The target is the DNA polymerase III alpha subunit from Oscillospiraceae.

Target sequence: MMLDKLPGTALDFDERGASNAFSVIAPILDATGGLTLSQLATLTGLEGSTIQNWIKRGWVAPTVGKKYGERQVVRIMLINILRGTIKLEDIARLMEYINGEVDDLSDDIMHDTELYNLMCQMLTAMTRDNLHSREEIDEEIEKRLDRSFEGENRKRLRRVLLIMILGYRASYYRRMAENEFAELEYEY

Starting minibinder: MSKEEIEELVDEVLYLLAQTNKLNDKLYKPSIDEEEKEKILKEYIETKEKLREKLKEIEEANQ

A model of the two together, with the target as the first chain:
Amino acid sequence: MMLDKLPGTALDFDERGASNAFSVIAPILDATGGLTLSQLATLTGLEGSTIQNWIKRGWVAPTVGKKYGERQVVRIMLINILRGTIKLEDIARLMEYINGEVDDLSDDIMHDTELYNLMCQMLTAMTRDNLHSREEIDEEIEKRLDRSFEGENRKRLRRVLLIMILGYRASYYRRMAENEFAELEYEY
Amino acid sequence: MSKEEIEELVDEVLYLLAQTNKLNDKLYKPSIDEEEKEKILKEYIETKEKLREKLKEIEEANQ
Repeated sequence: MMLDKLPGTALDFDERGASNAFSVIAPILDATGGLTLSQLATLTGLEGSTIQNWIKRGWVAPTVGKKYGERQVVRIMLINILRGTIKLEDIARLMEYINGEVDDLSDDIMHDTELYNLMCQMLTAMTRDNLHSREEIDEEIEKRLDRSFEGENRKRLRRVLLIMILGYRASYYRRMAENEFAELEYEY
Repeated sequence: MSKEEIEELVDEVLYLLAQTNKLNDKLYKPSIDEEEKEKILKEYIETKEKLREKLKEIEEANQ
């Protein structure tokens, strides 16, 4: 099944929680007041040095103290989803495209956690309903976007979600192909 | 459930997750033989079931 893991992490995914996928992680963050670097590396399957480099490059907000909170964790999960398919610099541009760097209220189209939950909800629905063409995915996105999003903000959200869903699926199949290749016998 | 008990559950969850990561890496090594693969797969499945149970305990404690 395509959603066998919580996207961006090494955790098994329970499809029942698809509309609130981050709620699997939220109790852990609440209990600890954030994750240490080692704990986050374990959660995501990433090397700690990779996570630290993303912060150094400005792609992830710096921590307060040595604990990684929701803001850092969800951003790292989103990057981890897409980095198998999209160059890291382009992922950073994609996130800026949604959230901007200007201080006015129109810059924040959708917070990362909300975006993550929506993407997971869409992936679950599309997998269940066997939707796989670009057109089917685009239609499902349009169906699920809240009508309060209008104009340019709606266009940006729709585009970003399409890229994220396609990027997730491409990364999933790439990993499957790599696993099948690794099982080949090379003795000849 | 106390903060200490929840922290203990979280530590256990992360420990089990680290174990599943190690077992998964072993399964995809090119030189693994079939007998060892079956043993690791069994341990992997058992570890994942324990992990699922602990995550459920955390969810219930948070309600």

All structures and binding outcomes here come from computational prediction, and none has been measured experimentally.

Round 1 makes V10E+V13Y+K48N in the starting design, the first parent. Binder V10 packs on the target's I28 and T32, V13 grazes I28, and K48 forms a salt bridge with the target's D12. The variant loses to the parent on predicted affinity and is dropped. It has no reliable pose, so charge against I28, tyrosine's bulk and removal of the bridging lysine all remain possible causes.

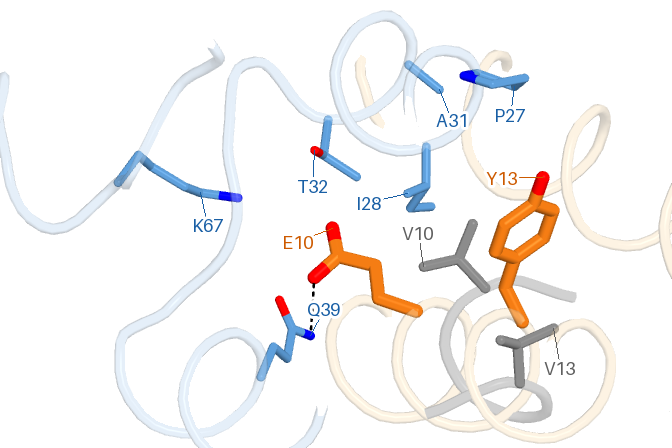
V10E and V13Y near target I28, A31 and T32, with old side chains gray, new ones orange and target residues blue. Dashes in these pictures mark polar contacts in a single prediction; a bond that most other predictions lack is treated as absent in the text.

Round 2 tries V13L+L14Q+I58L. Binder V13 lies at the edge of the target's I28, while L14 and I58 rest on the target's Q39 and P27. The result is a looser predicted binder than the parent. It cannot be placed with confidence, although a polar side chain at 14 may be a poor replacement for leucine.

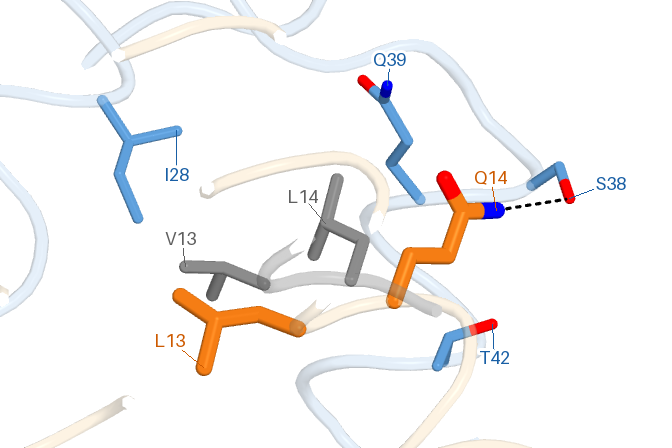
L14Q and V13L near target I28, Q39 and T42.

Round 3 combines L14T+I58S+N62I, replacing the leucine on the target's Q39 and two residues on its P27. Computed binding decreases, and the parent stays. The pose is again uncertain. Smaller, polar residues at 14 and 58 plausibly give up nonpolar packing, but neither is tested alone.

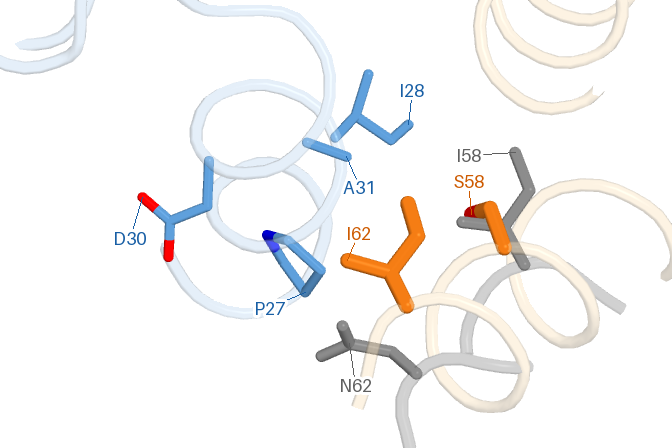
N62I and I58S near target P27, I28 and A31.

Round 4 tests E7R in the first helix, where the glutamate only brushes the target's A31 and T32. The variant is predicted to outperform the parent by a wide margin and becomes the new parent. R7 packs on both residues, and binder V10 gains contact with A31. No salt bridge appears, so the benefit may come from arginine's long side chain lying along the target helix, or from removing a negative charge.

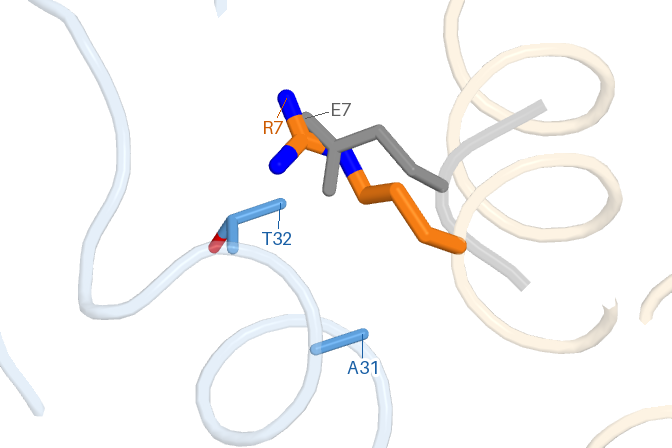
E7R beside target A31 and T32.

Round 5 makes K37R in the second helix, where the lysine pairs with the target's E183. Predicted affinity hardly moves, and K37 is retained. Arginine keeps the salt bridge and adds packing on the target's Y186, which suggests that either positive side chain serves here.

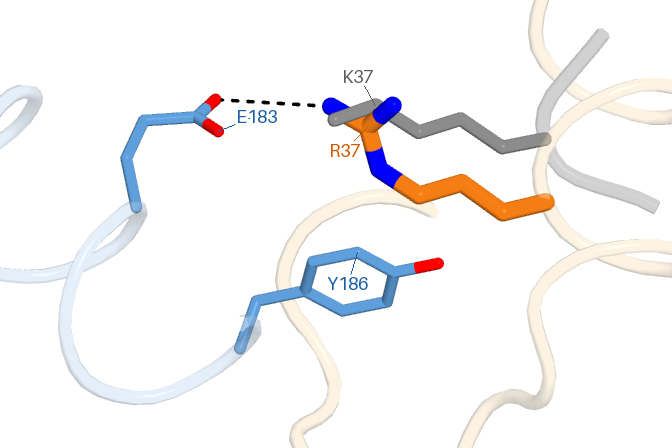
K37R with target E183 and Y186.

Round 6 applies R7E+L51F+R52N. Binder R7 lies on the target's A31 and T32, L51 now only skims its L11, and R52 has no consistent partner. The variant falls behind the parent on predicted affinity and is set aside. The pose shifts: E7 touches T32 and pairs with the target's K67, F51 packs on L11, and N52 stays free. However, binder V10 leaves I28 and A31, and binder N21 loses its hydrogen bond to the target's T42 backbone. Undoing E7R is a likely contributor, given round 4.

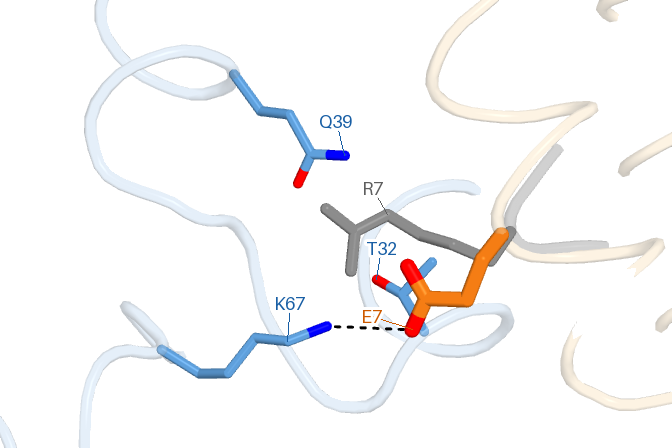
R7E near target T32, Q39 and K67, with the old binder laid onto the new pose.

Round 7 tests L51Y alone, at the leucine lightly touching the target's L11. The modelled binder is looser than the parent, so leucine stays. Y51 packs on the target's D12 and hydrogen-bonds to its side chain and backbone, while binder R52 and L55 reach the target's D12 and V24. These added contacts do not explain the decline.

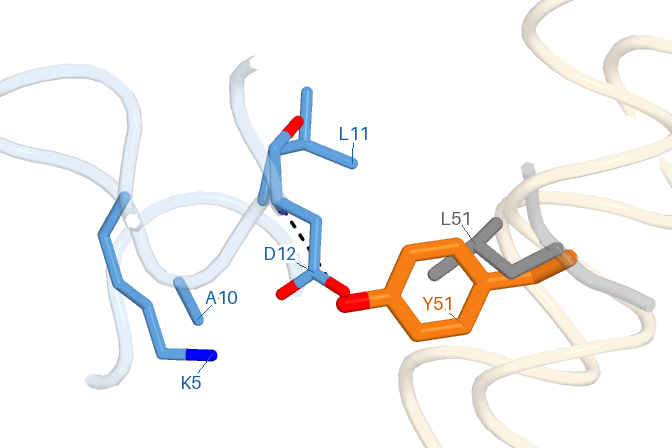
L51Y near target L11 and D12.

Round 8 makes R7L, replacing the arginine on the target's A31 and T32. Predicted binding decreases, and R7 is kept. Leucine touches only T32, binder V10 trades A31 for T32, and binder N21 loses its bond to the target's T42. Nonpolar character alone seems insufficient at 7, where arginine's reach or charge may matter.

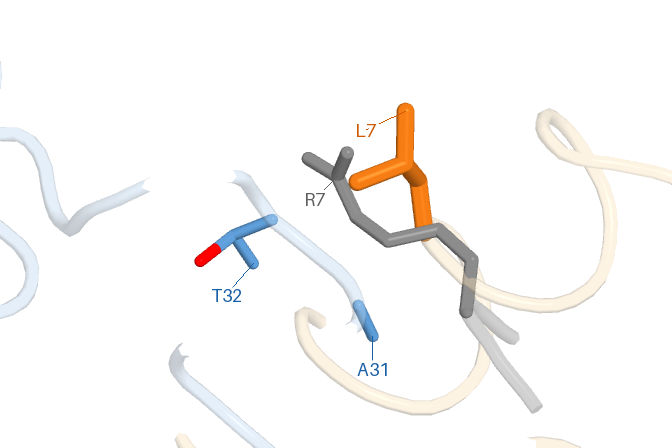
R7L beside target A31 and T32.

Round 9 tries E34D, shortening a glutamate that grazes the target's Y186. The variant is expected to roughly match the parent and is not adopted. D34 has no steady contact, and binder K56 comes near the like-charged R16 of the target. The glutamate's light touch probably contributes little.

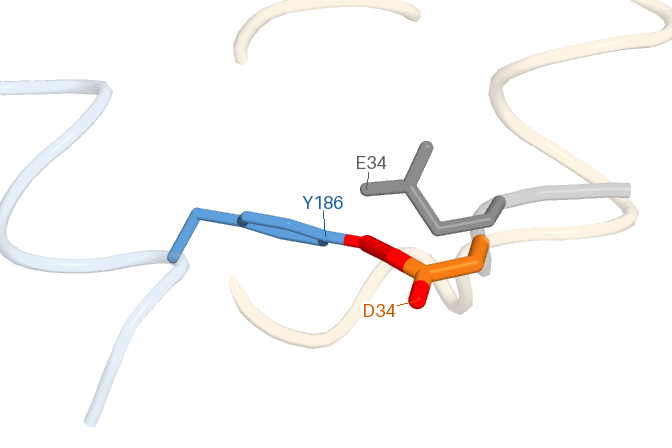
E34D near target Y186.

Round 10 combines R7Q+N21D+I32Y. Binder R7 covers the target's A31 and T32, N21 bonds to its T42 backbone, and I32, in the connecting loop, rests on its Y186. Computed affinity drops sharply, leaving the parent in place. Q7 only brushes the target's T32 and Q39, D21 just reaches its A10, and Y32 has no stable partner. Binder V10 also leaves I28 and A31. Aspartate lacks asparagine's side-chain hydrogen-bond donor, which could explain the missing bond, but with all three sites disturbed the cost cannot be assigned to one.

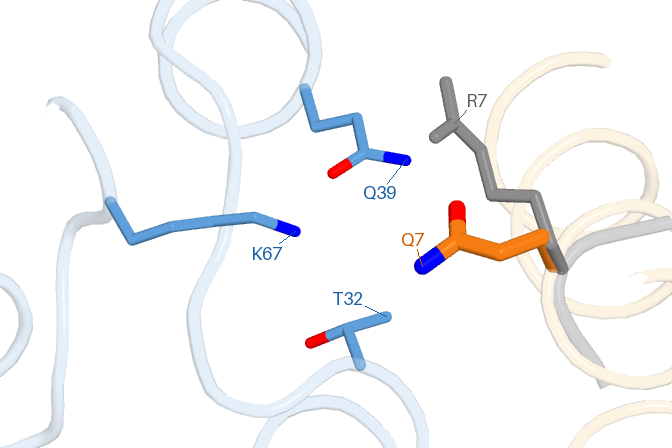
R7Q near target T32, Q39 and K67, with the old binder laid onto the new pose.

Round 11 makes Y28F, removing the hydroxyl from a tyrosine in marginal contact with the target's N179. The variant about ties the parent on predicted affinity, and Y28 remains. F28 holds no steady contact, so the hydroxyl appears to add little.

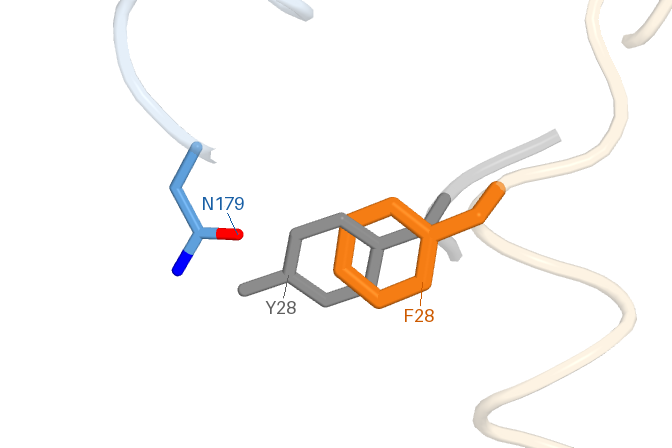
Y28F near target N179.

Round 12 applies R7H+A18H+N21F. Binder R7 packs on the target's A31 and T32, A18 lightly touches its T42, and N21 bonds to that residue's backbone. The result is a far looser predicted binder, which is discarded. No dependable pose emerges. Phenylalanine's side chain cannot make the hydrogen bond, and two new rings may crowd T42, though losing R7 could also be responsible.

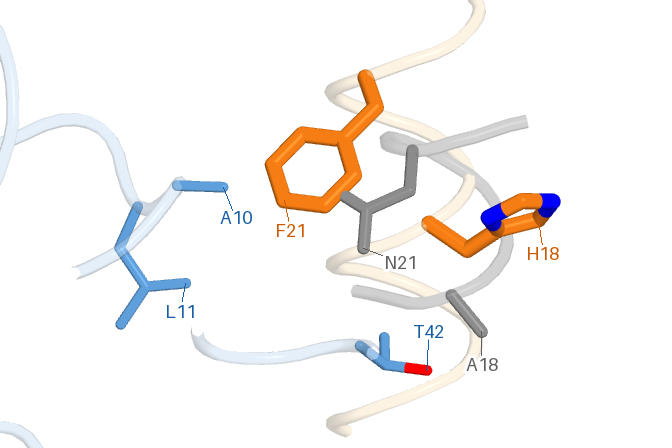
N21F and A18H near target A10, L11 and T42.

Round 13 tries L14T+E34W+N62I, at binder residues that meet the target's Q39, Y186 and P27, respectively. Predicted binding decreases steeply, and the parent is unchanged. The placement is too uncertain to read contacts from. L14T and N62I also appeared together in round 3, which casts suspicion on them without separating their effects or clearing E34W.

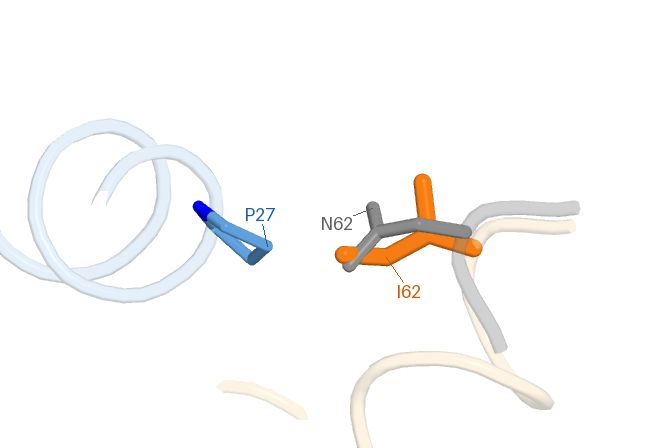
N62I near target P27, with the variant laid onto the earlier design's pose.

Round 14 tests I6W, where the isoleucine just touches the target's A31. The parent is predicted to remain much the better binder and is kept. W6 packs on the target's P27 and A31, but binder R7 comes off A31 and T32, and V10 comes off A31. The large ring seems to displace its neighbors, undoing the packing gained in round 4.

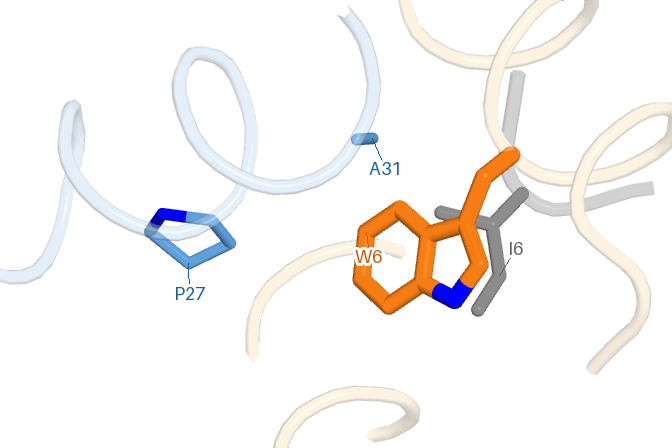
I6W beside target P27 and A31.

Round 15 combines L14F+I58L+N62S. Binder L14 sits on the target's Q39, with I58 and N62 on its P27. Predicted affinity moves upward, and all three substitutions are carried forward. F14 spans the target's I28, L35, Q39 and T42, L58 reaches both P27 and I28, and S62 stays on P27. Binder Y44 gains a hydrogen bond to the target's K5, I6 settles on A31, and V10 gains T32 while leaving I28. R7 loses its packing on A31 and T32, so those contacts are evidently not essential in this setting. The broad reach of F14 is an attractive explanation for the gain, but the substitution is never isolated.

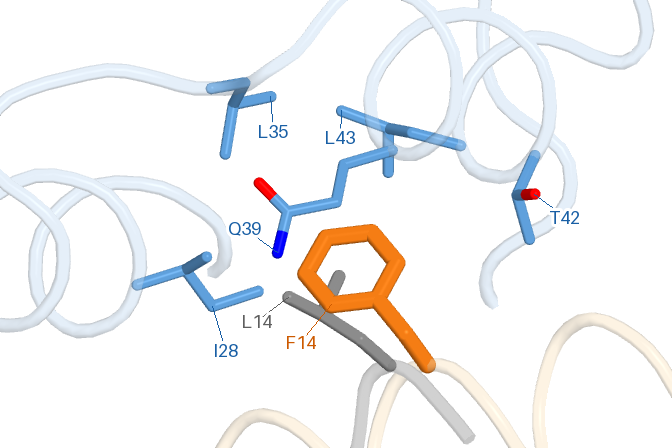
L14F among target I28, L35, Q39, T42 and L43.

The best design overall is the starting sequence with E7R+L14F+I58L+N62S. It has a confidently modelled interface and is predicted to bind far better than the start.

Final sequence: MSKEEIRELVDEVFYLLAQTNKLNDKLYKPSIDEEEKEKILKEYIETKEKLREKLKELEEASQ

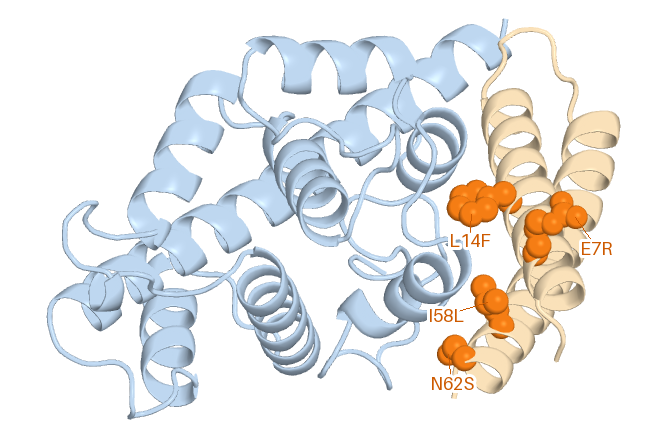
The final complex, with the target pale blue, the binder pale orange and side chains that differ from the start shown as orange spheres.

The predictions favor a largely nonpolar binder face against the target's P27, I28, A31, T32 and the stretch from L35 to L43. In the first helix, I6 and V10 cover A31 and T32, F14 spreads from I28 to T42, and L17 packs on A10, L11, T42 and L43. In the second, L55 and L58 meet I28, while L58, E59 and S62 meet P27. Arginine is the preferred residue among those tried at binder position 7. It gives the only gain traced to a single substitution, although it no longer packs on the target in the final model.

Around this face, the favored design keeps N21 bonded to the target's T42 backbone, Y44 bonded to K5, K48 paired with D12 and I32 against Y186. Lysine or arginine serves at 37, opposite the target's E183, and conservative substitutions at 28 and 34 make little predicted difference.

The predictions disfavor tryptophan at 6, leucine at 7 and tyrosine at 51. Polar residues at 10, 14 and 58 and replacements of N21 also fare poorly, though they are seen only in combinations. Added contacts alone are a weak guide on this target, since W6 and Y51 both make more of them and still lower predicted affinity.